User: What chemical problem does this site on the Smr domain-containing protein from Oscillospiraceae pose for a 94-residue minibinder?

Target sequence, possibly a single domain: MREHSGILTVDLHGKNVYQARVTVDALLRRAGGGVYRIRLIHGHHGGTALRDFLRQEYAGHPKVRRLILSPDGGTTDLVLRAFC

Starting binder: SSKELLEKYKAAAELVEETVEKLLAANSDKEIKEAAKEFQKELRKSKGKGIFEEYARENGPKDLMKMSSDEIWGHFVFAYVAIMDKVEELEALQ

Computed backbone of the complex, before any changes:
Amino acid sequence: MREHSGILTVDLHGKNVYQARVTVDALLRRAGGGVYRIRLIHGHHGGTALRDFLRQEYAGHPKVRRLILSPDGGTTDLVLRAFC
Amino acid sequence: SSKELLEKYKAAAELVEETVEKLLAANSDKEIKEAAKEFQKELRKSKGKGIFEEYARENGPKDLMKMSSDEIWGHFVFAYVAIMDKVEELEALQ
């Protein structure tokens, strides 16, 4: 995973729901005060199960202000609350 | 001693983090198990060996080579979180 300019990017394509959940939960717990956005690369060509899970699970997370969905459907960004 | 303890926690955290990065890059169960095997080799040389072994004892010591890929994944990610929480705690005591 890579952090640049307050955006923490992680590539989860090809990972199952358990692997993705454990990883994203850890990122949300560990994100420093300088991280304002977590970018999840998940794809959609092998189906939408991972994408749909991530969007459903994290839209209401206490540290997440809102989601940004990429136009190509392959990425979901978690915009973090300012006081995290 | 307090600085020495923090140094050991940081060494364990670094090694676990490197392993998590390998898990993220892995494209197969074989590559996931290879990352776990490399971790075991590097742990033997690490100042963080005792830290990780104590964590593993409390969370059910396991033969990493007999764990499923999901079990390996959870093991290292949860270890990283727990160890980093302790690093931050120790740093706050400076």

Advisor: The binder has to cover small hydrophobic groups while accommodating polar and charged neighbours. A target helix presents V22 and A26 between Y18 and Q19 at one end and R29 and R30 at the other. Binder helix 4 lies along it, while helix 1 reaches the target's M1, V10 and K15. All structures and effects on binding here come from computation, not experiment.

User: What does the first round's substitution, E21F, do?

Advisor: E21F is predicted to be severely damaging. In helix 1, E21 hydrogen-bonds to the backbone of target M1. A phenylalanine side chain cannot do so, which may be why the variant has no reliable binding arrangement. The starting design remains the parent, the running best on which each round builds.

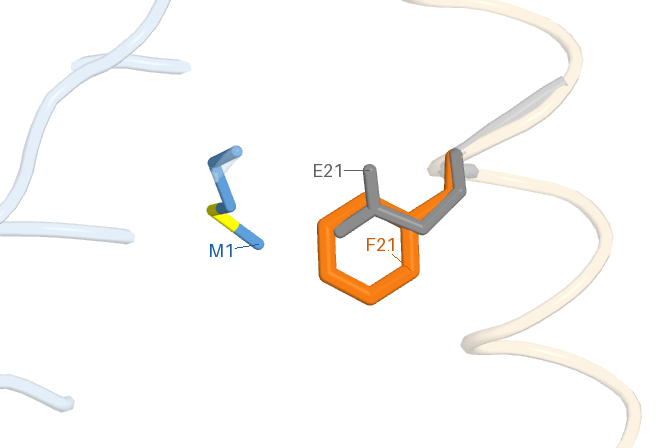
E21F on the parent's pose beside target M1, with the old side chain gray, the new one orange and target residues blue. Here and below, any dashes link polar atoms that lie close in one sampled model; the text goes by what most predictions agree on, which may be fewer bonds.

User: And D70N?

Advisor: D70N is superior by the score and is carried forward. At this helix 4 position, both residues hydrogen-bond to target N16 and Q19 and rest against Y18, so the contacts do not explain the gain. Perhaps a neutral amide is easier to partly bury than a charged carboxylate.

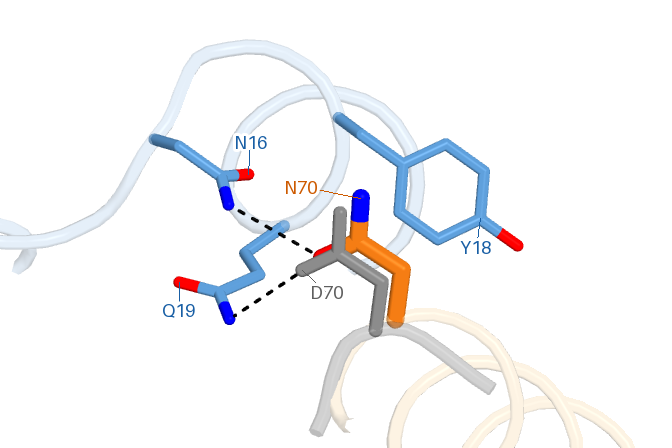
D70N with target N16, Y18 and Q19.

User: How does W73N fare?

Advisor: The W73N variant is predicted to bind far more weakly and is dropped. From helix 4, W73 lies against target K15, Q19 and V22, hydrogen-bonding to T23 and the Q19 backbone. With asparagine, no convincing complex emerges, probably because a small polar group cannot replace the broad aromatic surface.

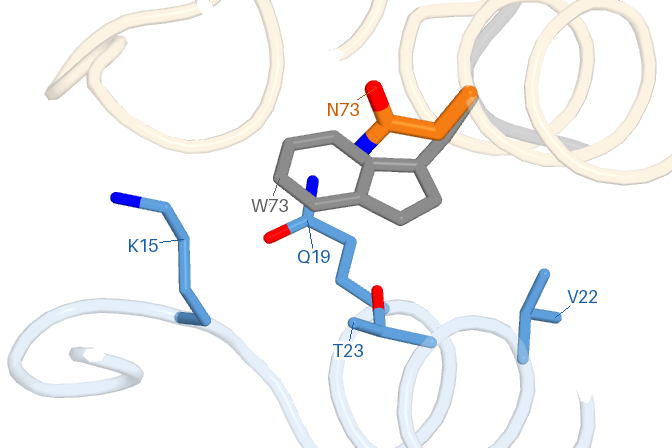
W73N on the parent's pose, with target K15, Q19, V22 and T23.

User: What about L24E in helix 1?

Advisor: L24E is expected to hurt badly, so leucine stays. L24 touches target V10 with its side chain and hydrogen-bonds to K15 through its backbone. Glutamate leaves the binder's placement uncertain, plausibly because it brings charge into a hydrophobic contact.

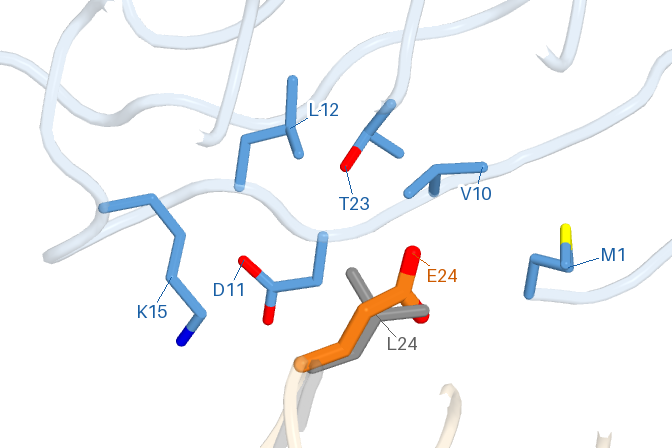
L24E on the parent's pose, among target M1, V10, D11, L12, K15 and T23.

User: What happens with V81I?

Advisor: V81I is far inferior by the score and is set aside. V81, in helix 4, nestles against target A26, R29 and R30, whereas the isoleucine variant has no dependable fit. Isoleucine adds a carbon while still branching next to the backbone, and that particular shape may be hard to accommodate.

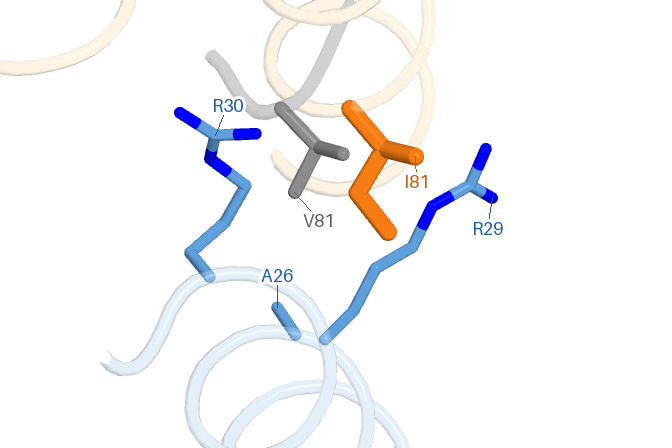
V81I with target A26, R29 and R30.

User: And D85Q, a turn further along?

Advisor: D85Q is predicted to be very damaging, and aspartate is kept. In this parent, D85 forms a salt bridge with target R30; with neutral glutamine, the binding arrangement is unresolved. Losing that attraction may contribute, though the longer side chain could also matter.

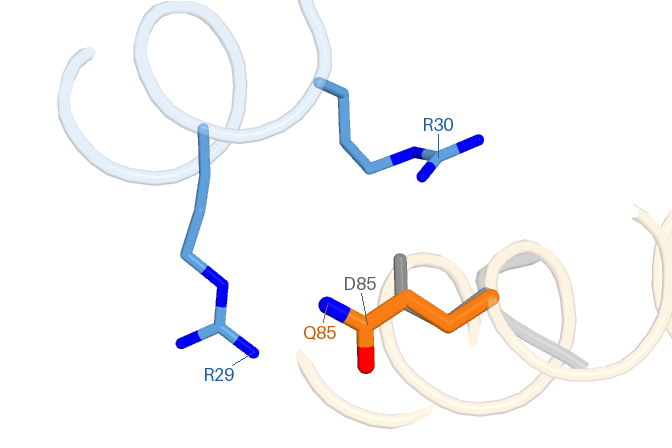
D85Q on the parent's pose, near target R29 and R30.

User: What do F52Y and E88D do together?

Advisor: With F52Y and E88D, the design is predicted to bind much more tightly and becomes the parent. Position 52, in helix 3, has no lasting target contact before or after, and position 88, in helix 4, keeps its salt bridge to target R30. The contacts thus leave the gain unexplained. The shorter acid might hold its charge more steadily, or tyrosine might support the binder's fold, but neither can be credited alone.

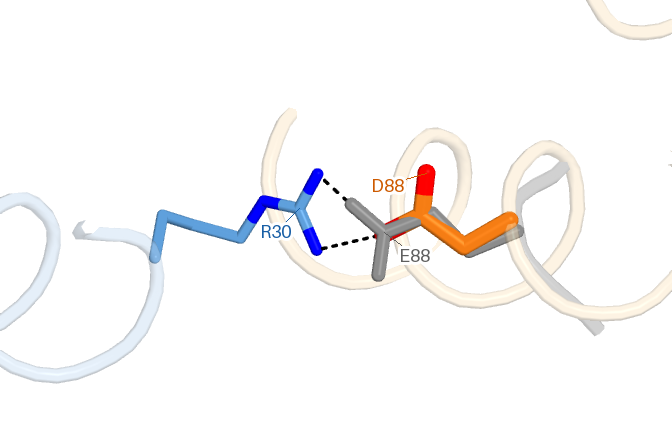
E88D with target R30.

User: How about G74F?

Advisor: G74F is expected to hurt, so glycine remains. G74, in helix 4, only grazes target Y18 and V22. Phenylalanine presses against V22, and binder F78 gains contact with target A26. The added contact brings no net benefit, possibly because the ring disturbs how closely the helices sit.

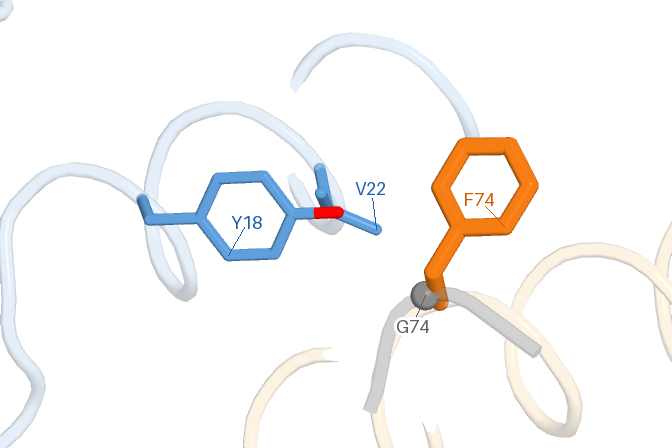
G74F with target Y18 and V22.

User: What does N70T do?

Advisor: The N70T variant is expected to be a much weaker binder and is discarded. Threonine still touches target Y18 but loses asparagine's hydrogen bonds to N16 and Q19. Its hydroxyl probably lacks the reach that both aspartate and asparagine offer.

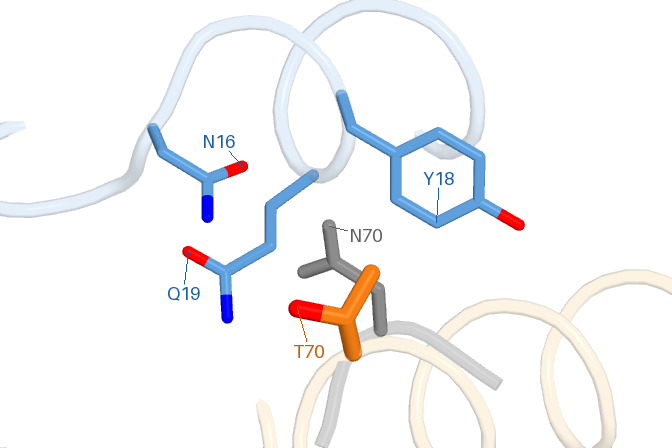
N70T with target N16, Y18 and Q19.

User: And E21L combined with D88N?

Advisor: E21L with D88N is far inferior by the score, and neither is kept. Leucine cannot make E21's hydrogen bond to target M1, and asparagine lacks the charge for D88's salt bridge to target R30. No trustworthy complex is predicted, and either loss, or both, could be responsible.

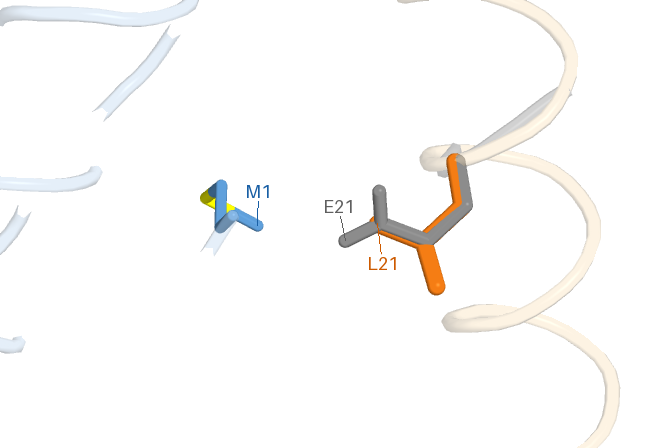
E21L on the parent's pose, beside target M1.

User: What is the effect of M84V?

Advisor: M84V is predicted to be strongly damaging, so methionine stays. M84, in helix 4, just brushes target R30 in this parent, and valine makes fuller contact with it, which does not account for the result. Valine's lower preference for helices is one possible cause.

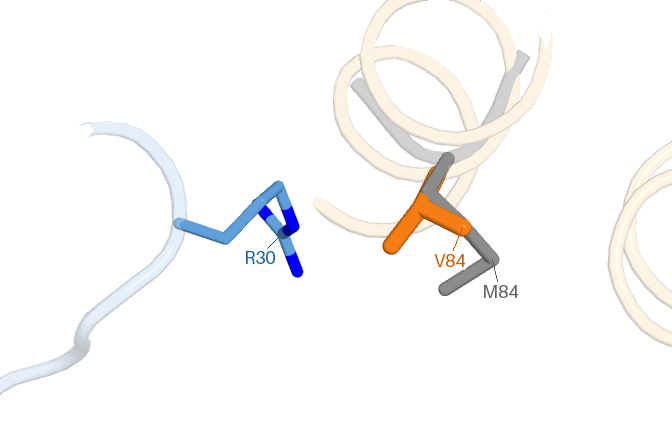
M84V with target R30.

User: How do L24N and D88W fare together?

Advisor: L24N with D88W is expected to hurt greatly, leaving the parent unchanged. Asparagine puts a polar group where leucine meets target V10, and tryptophan replaces the acid paired with target R30 by a bulky ring. The variant cannot be placed reliably, and the two effects cannot be separated.

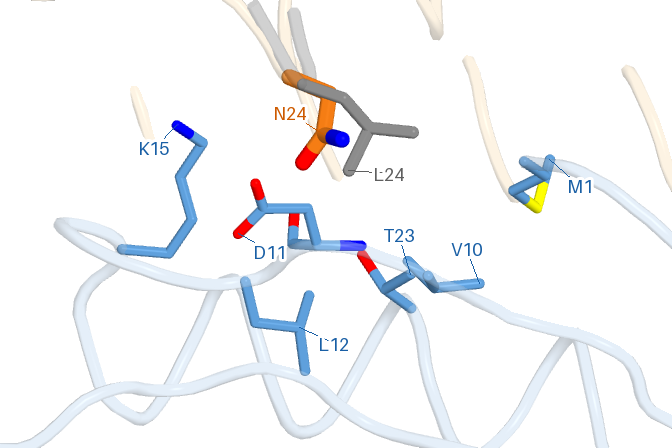
L24N on the parent's pose, among target M1, V10, D11, L12, K15 and T23.

User: What about Y80W?

Advisor: Y80W is predicted to be advantageous and joins the parent. Y80, in helix 4, makes no persistent target contact, but tryptophan lies against target M1, A26 and R30. Its larger ring system seems to span a gap that tyrosine leaves open.

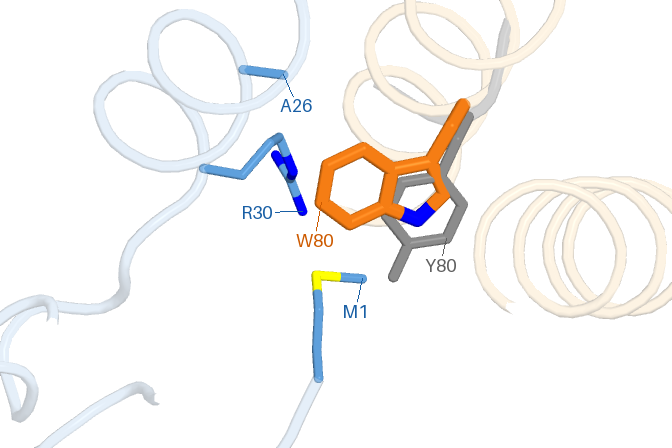
Y80W with target M1, A26 and R30.

User: And E18K with W73F?

Advisor: E18K with W73F is predicted to be tolerated, scoring about the same, so the parent is retained. Binder position 18, in helix 1, has no stable target contact either way. F73 still covers target K15, Q19 and V22 but loses tryptophan's hydrogen bonds, while binder L23 gains a backbone hydrogen bond to target K15. Set beside W73N, this suggests that aromatic packing matters more than the ring's hydrogen bonds, although E18K or the new bond could be compensating.

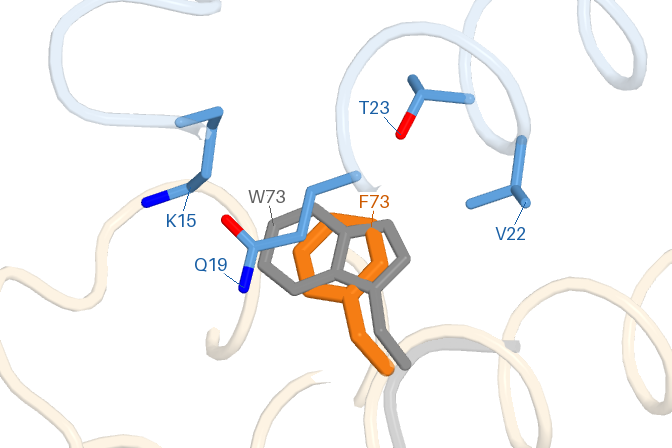
W73F with target K15, Q19, V22 and T23.

User: What comes of V81L with D85K?

Advisor: The V81L and D85K variant is predicted to bind more weakly and is not adopted. Leucine preserves valine's contacts with target A26, R29 and R30. Lysine no longer engages the target, giving up D85's salt bridges to R29 and R30, and binder F78 loses touch with target V22. Charge repulsion is a plausible cause, but it is not isolated. The milder penalty than with V81I or D85Q, albeit in a different parent, warns against explaining those rounds by size or charge alone.

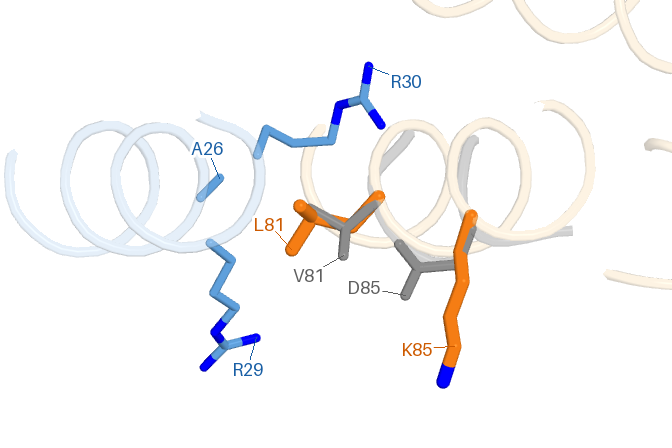
V81L and D85K with target A26, R29 and R30.

User: What does V77D do?

Advisor: V77D is expected to give a far weaker binder, so valine stays. V77, in helix 4, sits against target V22, and with aspartate no credible docking remains. The likely cost is stripping water from a charge that faces a hydrophobic surface.

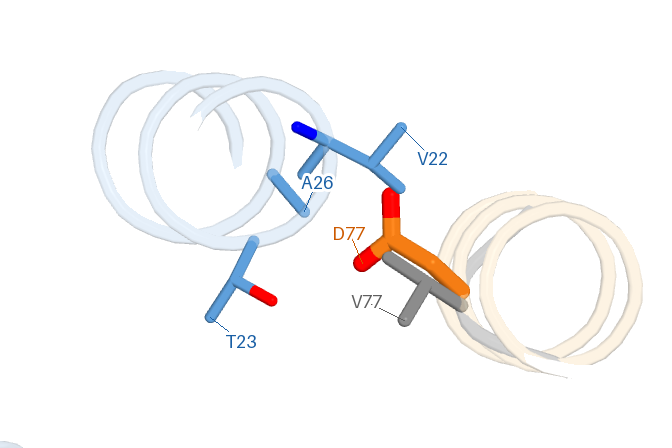
V77D on the parent's pose, with target V22, T23 and A26.

User: Which design is best overall?

Advisor: The design carrying F52Y, D70N, Y80W and E88D is best. It is far superior to the start by the score, and its interface is predicted with confidence.

Final sequence: SSKELLEKYKAAAELVEETVEKLLAANSDKEIKEAAKEFQKELRKSKGKGIYEEYARENGPKDLMKMSSNEIWGHFVFAWVAIMDKVDELEALQ

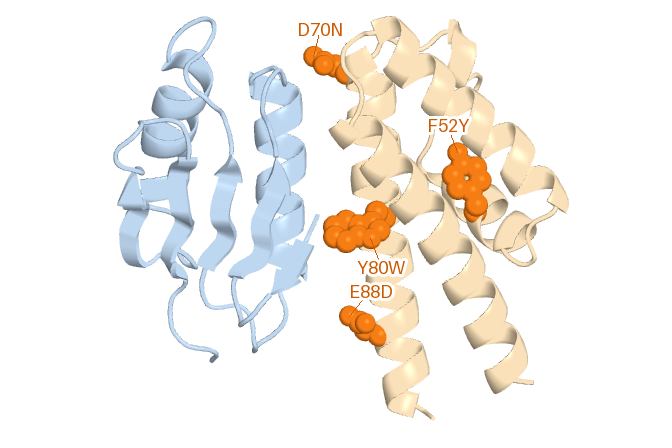
The whole final complex, with the target pale blue, the binder pale orange and side chains that differ from the start as orange spheres.

User: What does this target want from a binder?

Advisor: The predictions favor a helix with a hydrophobic middle and polar ends. In the middle, they favor an aromatic ring at binder position 73 against target K15, Q19 and V22, with V77 and F78 also covering V22. Tryptophan at 80 and valine at 81 meet the target around A26 and R30.

At one end, asparagine at 70 suits target N16 and Q19. At the other, aspartates at 85 and 88 pair with the target's arginines, beside methionine at 84, though the preference for D88 over glutamate is seen only together with Y52. On helix 1, the favored residues are glutamate at 21 for the target's M1 backbone and leucine at 24 for its V10.

The predictions disfavor charge at binder positions 24 and 77, a small polar residue at 73, a large ring at 74, threonine at 70, isoleucine at 81 and valine at 84. Every variant that removes an acid at 21, 85 or 88 is also inferior by the score, although 88 is never changed alone.